User: What surface of the target, Gp151, does this 94-residue minibinder cover?

Target sequence: MTAQTKIQVKDILNARTVALSNMSEAVYNKVKETLTPFVGKVVVVDYAGETVTQVVKLTHLYERWARGHVKCMTIEGMQEIPVTIHYSDVVTNSVRLTTSKGEI

Starting binder sequence: MSLEELVAELVRRYAGRSEELSRRLLKALGIDVSKLTPVSVNVYVYEGDEEEGTAYAIRIKQTFRDDDGKLYLVIIHIPVYKDGTYRVIIGIPV

Here is the predicted structure of the unmutated complex.
Amino acid sequence: MTAQTKIQVKDILNARTVALSNMSEAVYNKVKETLTPFVGKVVVVDYAGETVTQVVKLTHLYERWARGHVKCMTIEGMQEIPVTIHYSDVVTNSVRLTTSKGEI
Amino acid sequence: MSLEELVAELVRRYAGRSEELSRRLLKALGIDVSKLTPVSVNVYVYEGDEEEGTAYAIRIKQTFRDDDGKLYLVIIHIPVYKDGTYRVIIGIPV
């Protein structure tokens, strides 16, 4: 039996908190402003370290993150699942977004 | 058990079974899984969505490649609710 590695959610959240504490509010506002015309529209999302992009329909922009949905085919039929895109991940290039007007 | 400990256990459990569960989904949807080679498993944990009543959401992404170089992505989505219940949704993004 292979020993299990303990994964703590706080360690994941701590990494994001440190990134946020090192950023100015103006940087978040620029990402949010750039995405504002695309609420209700589709953006292509490229996650660093992944080989497949995702098509996300944006629905809401909050202070520090955007909310959208991905359509997924499941055994029970088509479902929309929510996606969160943190502006800090856009700024650090952990996530790259492409709109109809280009990469942001 | 705290919600954070539950999330950690769910990640361990479902990331470990990601390939198996993803092959089952693809097969059930009519895709020939015999020629698929696993490429990656990526794990994400998101803070909750107030409109859905979730405390956390786990996203596990399994990628495969077939003999022609075509890529397949399967998403395992696990919303964890504030009352400690959760669901497991497995699908192919379209």

Advisor: Mostly strands and their connecting loops. The binder's four strands face the target's stretch from Y47 to Q54 and the region around I81, P82 and T84, and its fourth strand pairs with the target backbone at M73. An acidic binder loop meets the target's R67. Every structure and binding outcome here is computed, with nothing measured.

User: Could Y44K with K61Y cost the binder some of its grip?

Advisor: Yes, the predicted grip loosens, so the starting design remains the baseline. Binder Y44, on the first strand, hydrogen-bonds to target E50, while binder K61, on the second, forms a salt bridge with E50 and a hydrogen bond with target Q54. Both replacements merely rest against target Y47. Losing those polar links probably explains the decline, though the two edits can't be separated.

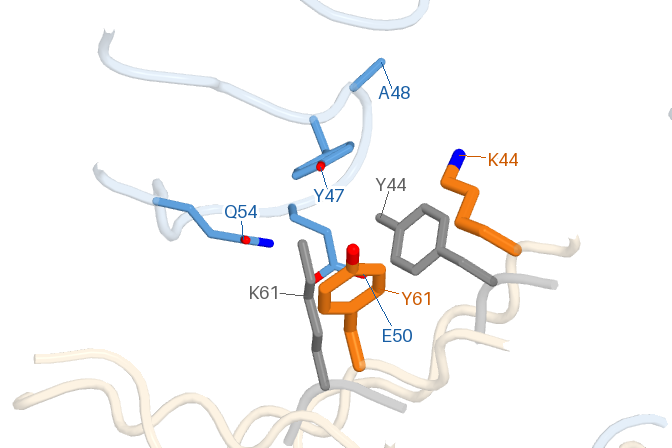
Binder edits Y44K and K61Y near target Y47, E50 and Q54, with old side chains gray, new ones orange and target residues blue. Each close-up shows one of several predicted models, with close polar atoms joined by dashes; the text counts only contacts that most of the models share.

User: Is binding preserved in the G91R variant?

Advisor: No, it's predicted to fall sharply, and the candidate has no reliable bound arrangement. Binder G91, on the fourth strand, grazes target C72, M73 and T74, right beside the backbone pairing. A long, charged arginine probably can't fit where glycine lets the chains approach so closely.

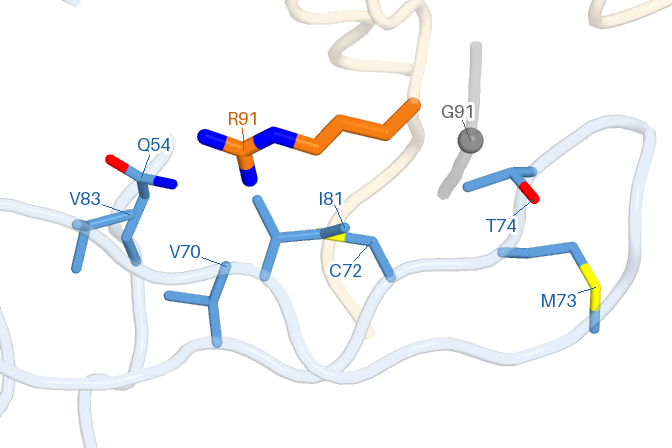
Binder edit G91R with target C72, M73 and T74.

User: Does A57Y favour binding or disfavour it?

Advisor: The prediction favours it, and A57Y joins the baseline. The alanine, on the binder's second strand, makes no consistent contact, whereas tyrosine reaches target P82. Aromatic rings sit well against proline, which plausibly outweighs losing the salt bridge from binder E51 to target R67 and binder E52's contact with P82.

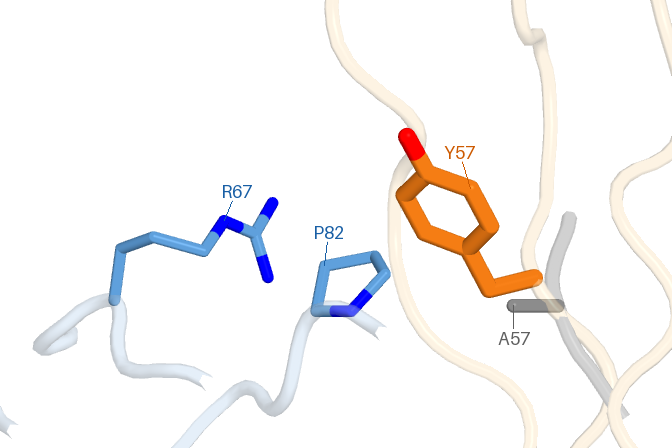
Binder edit A57Y with target R67 and P82.

User: Should I expect V7F to boost binding?

Advisor: No, expect about the same, so valine stays. On the binder's first helix, V7 touches target V9, and phenylalanine reaches target I12 as well. The extra hydrophobic contact brings no evident reward.

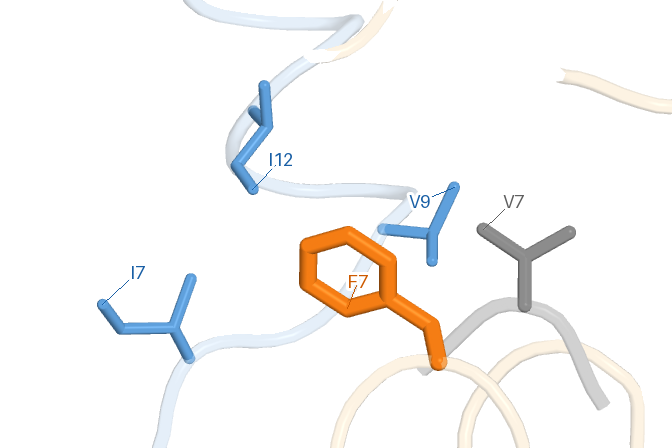
Binder edit V7F with target I7, V9 and I12.

User: Could A15G with D49E weaken the grip?

Advisor: Yes, the modelled grip weakens, and neither edit is kept. Binder position 15, in the first helix, has no lasting target contact either way, and loop position 49 keeps its salt bridge to target R67. Binder I75 loses touch with target I81, but the contacts explain little. Glycine may destabilise the helix.

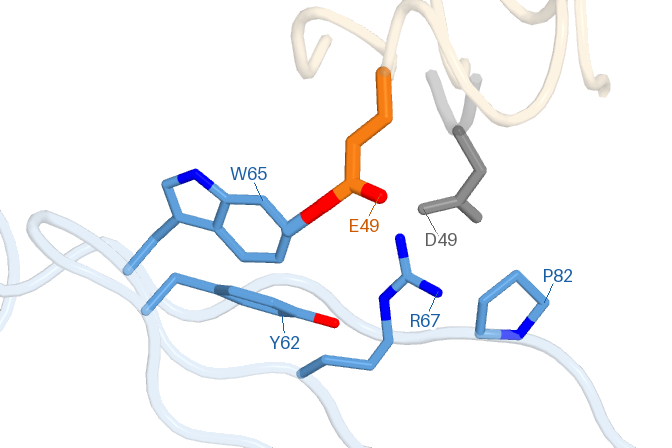
Binder edit D49E with target Y62, W65, R67 and P82.

User: Does binding survive E50Y with L71E?

Advisor: It's predicted to be reduced, leaving the baseline unchanged. The binder's loop position 50 engages the target with neither side chain. On its third strand, L71 lies against target T51 and V52; glutamate hydrogen-bonds to T51 but gives up V52. Binder R59 and I75 also lose target I81. Either edit could be responsible.

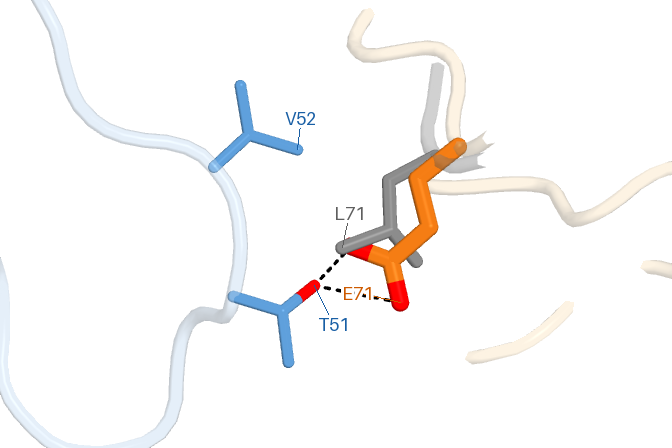
Binder edit L71E with target T51 and V52.

User: Do R59K and K61H together favour binding or disfavour it?

Advisor: They favour it in the prediction, and both enter the baseline. On the binder's second strand, K59 keeps arginine's hydrogen bond to the backbone of target P82 but loses contact with target I81. Binder H61 trades lysine's salt bridge with target E50 for a hydrogen bond, keeps the bond to target Q54, and adds contact with target Y47. Histidine may suit this spot by offering both a ring and polar nitrogens, though the credit belongs to the pair.

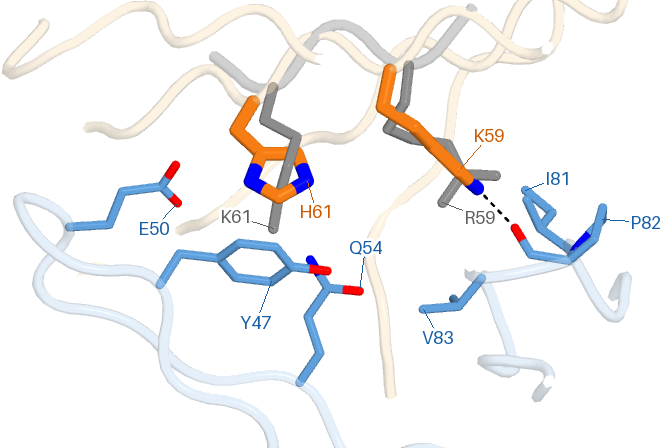
Binder edits R59K and K61H with target Y47, E50, Q54, I81 and P82.

User: Should I expect a boost from N42T with L71E?

Advisor: Yes, a boost is predicted, and both are carried forward. Binder position 42, on the first strand, lets go of target E50. Binder E71 now nestles against target E50, T51 and V52, hydrogen-bonding to T51's side chain and the backbone of T51 and V52. Carboxylates are good partners for exposed backbone NH groups. Binder E47 also gains a backbone hydrogen bond with target R67, while binder Y44 and H61 lose their bonds to target E50 and Q54, respectively.

L71E sits differently here than in the E50Y candidate, but both its partner edit and the baseline differ, so its own contribution is uncertain.

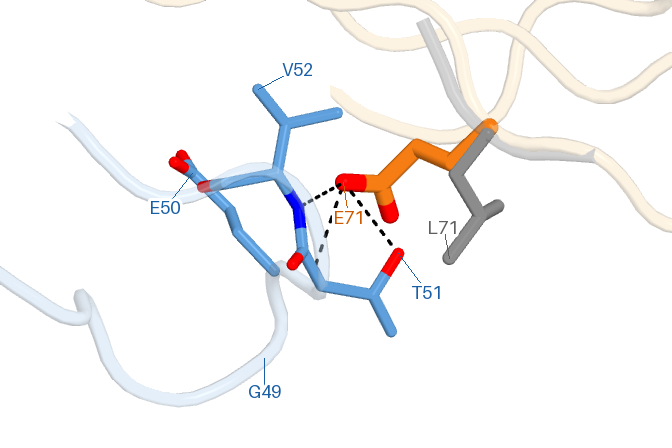
Binder edit L71E with target G49, E50, T51 and V52, the old binder laid onto the new pose.

User: Could L29H with S40T cost some grip?

Advisor: Yes, a great deal in the prediction, so both are dropped. Binder L29, on the first helix, leans against target M73, and so does histidine. Binder position 40, on the first strand, has no regular contact before or after. A polar ring may be a poor neighbour for methionine, and binder E47 loses its backbone bond to target R67, but S40T can't be cleared.

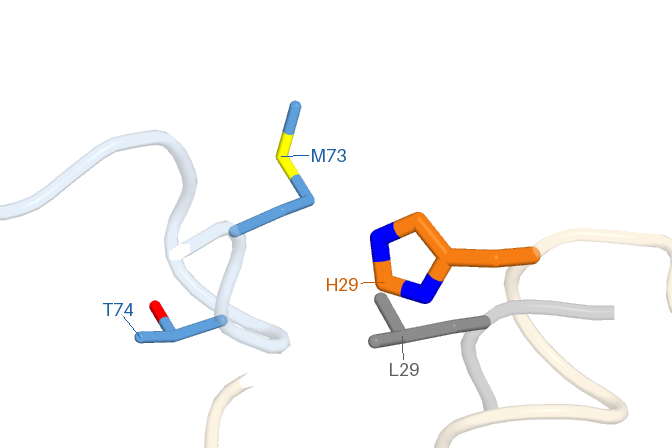
Binder edit L29H with target M73 and T74.

User: Is binding preserved with K59I and I89L?

Advisor: No, predicted binding is greatly reduced, and the baseline holds. Binder K59 by now only brushes target P82 and V83, and isoleucine makes no consistent contact. On the binder's fourth strand, L89 keeps isoleucine's contact with target I81 and adds T74 and Q79. Binder E47's backbone bond to target R67 disappears again, but the contacts don't clearly explain so large a drop.

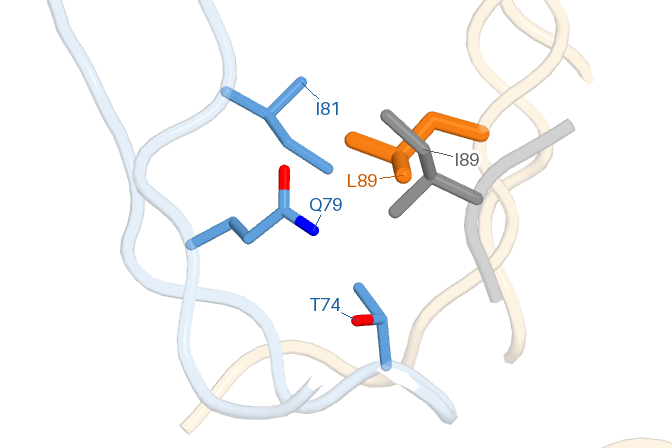
Binder edit I89L with target T74, Q79 and I81.

User: Do I90V and I92V help or hinder binding?

Advisor: Neither, the prediction suggests, so the isoleucines remain. Both sit on the binder's fourth strand. Position 90 only skims target M73 and T74, with valine also skimming I75, and position 92 keeps its backbone hydrogen bond with M73. That pairing uses main-chain atoms, so another strand-friendly side chain can presumably support it.

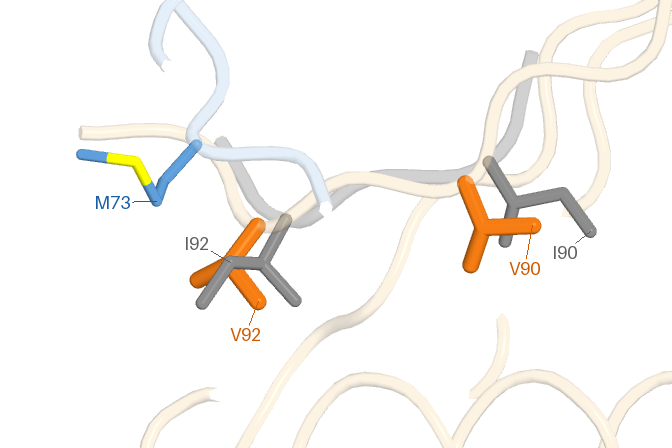
Binder edits I90V and I92V with target M73.

User: Should I expect Y46R with P93Y to improve binding?

Advisor: No, expect a steep decline; neither is adopted. Binder Y46, on the first strand, lies against target T84 and H86. Arginine keeps H86 and forms a salt bridge with target D89, but loses T84. On the binder's fourth strand, P93 touches target Q54, and tyrosine adds V70 and C72. However, the binder shifts, and its E47 loses hydrogen bonds to target R67 and H86. The new contacts may come at the expense of the overall fit.

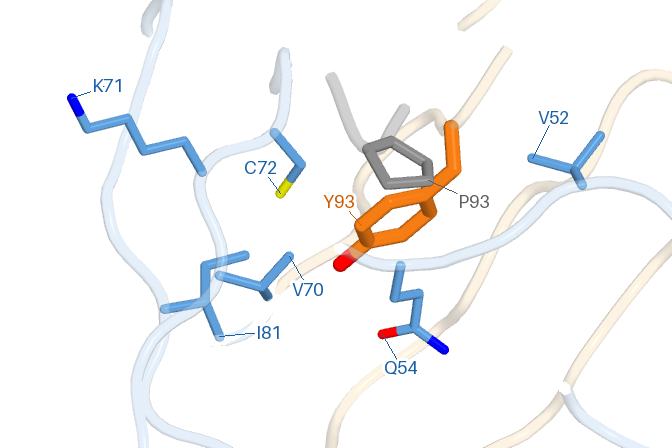
Binder edit P93Y with target Q54, V70 and C72.

User: Could L73F loosen the binder's hold?

Advisor: Yes, the computed hold loosens drastically, so leucine stays. Binder L73, on the third strand, rests against target V52. Phenylalanine touches Q54 too, but binder E47 loses its bonds to target R67 and H86, and binder T63 loses target E50. The larger, rigid ring probably disturbs how the whole sheet sits.

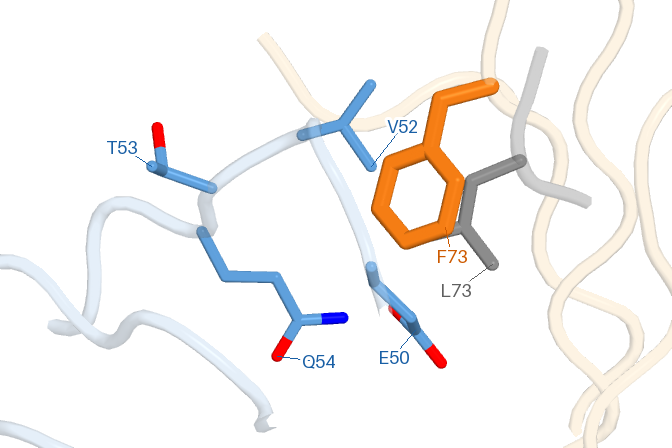
Binder edit L73F with target E50, V52 and Q54.

User: Is binding maintained with L25V and L73M?

Advisor: No, it's lower in the prediction, and the baseline stands. On the binder's first helix, L25 contacts target T74, while the shorter valine just grazes target I75. Methionine at binder position 73 keeps target V52 and reaches target E50, but binder E71 loses its contact with E50 and its bond to V52's backbone. Either the shortened helix contact or that disturbance could account for it.

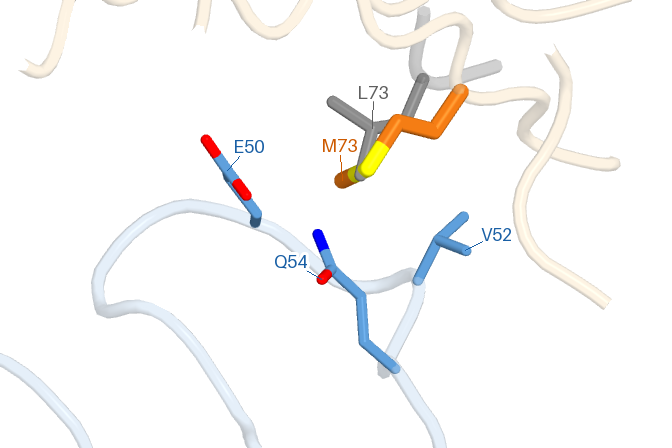
Binder edit L73M with target E50, V52 and Q54.

User: Does V41A favour binding or disfavour it?

Advisor: Neither, it seems from the prediction, and it isn't carried forward. Position 41, on the binder's first strand, makes no persistent target contact as valine or alanine, so trimming it presumably leaves little to lose at the interface.

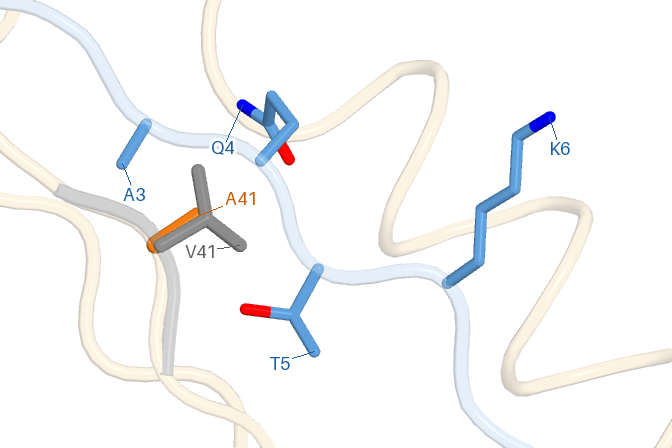
Binder edit V41A with target Q4, T5 and K6.

User: Should I expect a boost from S18V with V41A?

Advisor: No, expect a large decline, so the baseline is unchanged. Neither binder position holds a target contact before or after, yet binder E47 loses its bonds to target R67 and H86, and binder D49 loses its salt bridge to R67. Since V41A alone is about neutral, suspicion falls on S18V or the combination. Valine may distort the binder's first helix, but direct contacts offer no explanation.

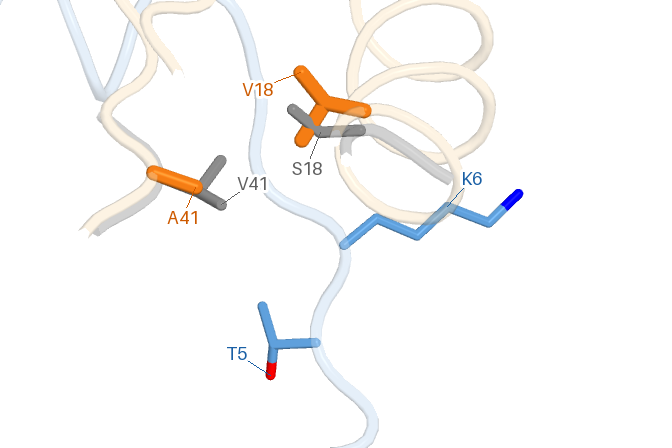
Binder edits S18V and V41A with target T5 and K6.

User: Could E47I with L73F cost the binder its grip?

Advisor: Much of the predicted grip goes, and neither edit is retained. Binder E47, on the first strand, touches target W65, bonds through the backbone with R67 and hydrogen-bonds to H86. Isoleucine loses all this, only brushing target L13, T17, T84 and H86. Binder F73 still touches target V52. Because L73F alone causes a large predicted drop, the cost of E47I itself is unclear.

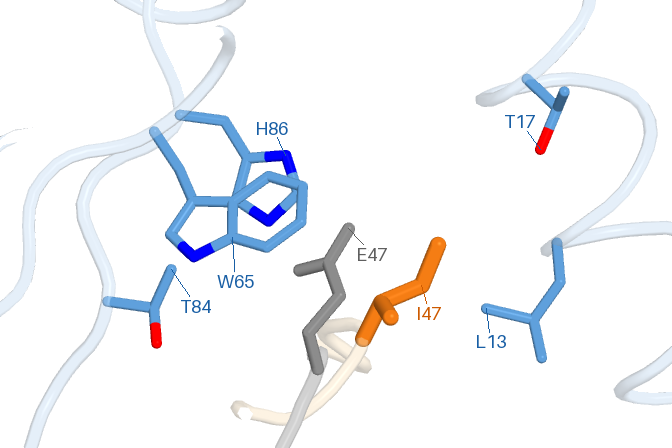
Binder edit E47I with target L13, T17, W65, T84 and H86.

User: Is binding preserved in the A15R variant?

Advisor: Yes, it's predicted to be essentially preserved, and alanine stays. Arginine reaches from the binder's first helix to target I7, where alanine has no regular contact. The position seems to have room for a long, helix-friendly side chain without gaining from it.

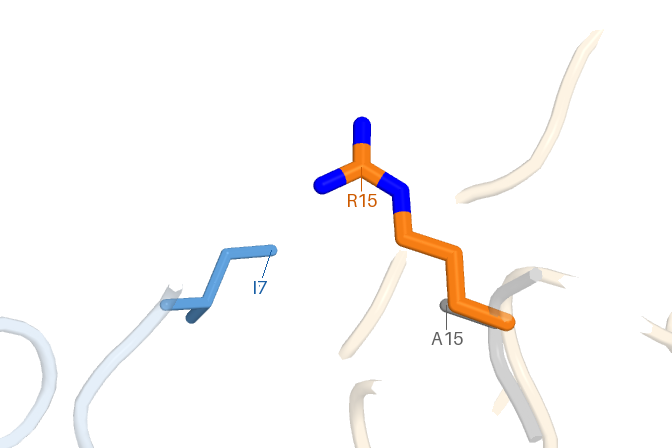
Binder edit A15R with target I7.

User: Which design comes out best overall?

Advisor: The baseline carrying N42T, A57Y, R59K, K61H and L71E. It's predicted to bind far better than the starting design, with a confidently modelled interface.

Its sequence is: MSLEELVAELVRRYAGRSEELSRRLLKALGIDVSKLTPVSVTVYVYEGDEEEGTAYYIKIHQTFRDDDGKEYLVIIHIPVYKDGTYRVIIGIPV

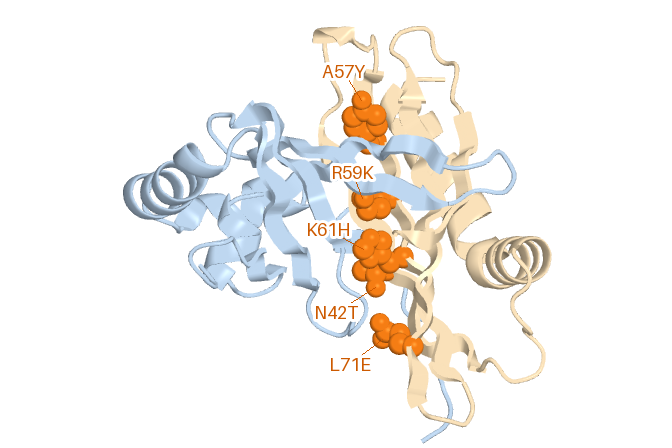
The whole final complex, with the target pale blue, the binder pale orange and side chains that differ from the start as orange spheres.

User: What does this target want from a binder?

Advisor: The predictions favour a close-fitting sheet with well-placed polar groups. An aromatic residue at binder position 57, against target P82 and R67, is the clearest single gain. Around target Y47 to V52, they favour binder H61 and E71 as hydrogen-bonding partners, each supported only alongside another edit, with leucine at 73 against V52. The best design also keeps binder Y46 against target T84 and H86, E47 bonded to R67 and H86, and an acidic D49 facing R67.

Along target K71 to T74, they favour backbone pairing through binder positions 92 and 94, glycine at 91, and leucines at 25 and 29 for hydrophobic contact. They disfavour arginine at 91 and phenylalanine at 73, where bulk seems the likely problem. Extra contacts alone don't assure a predicted gain, and even edits away from the interface, such as S18V with V41A, can upset the modelled fit.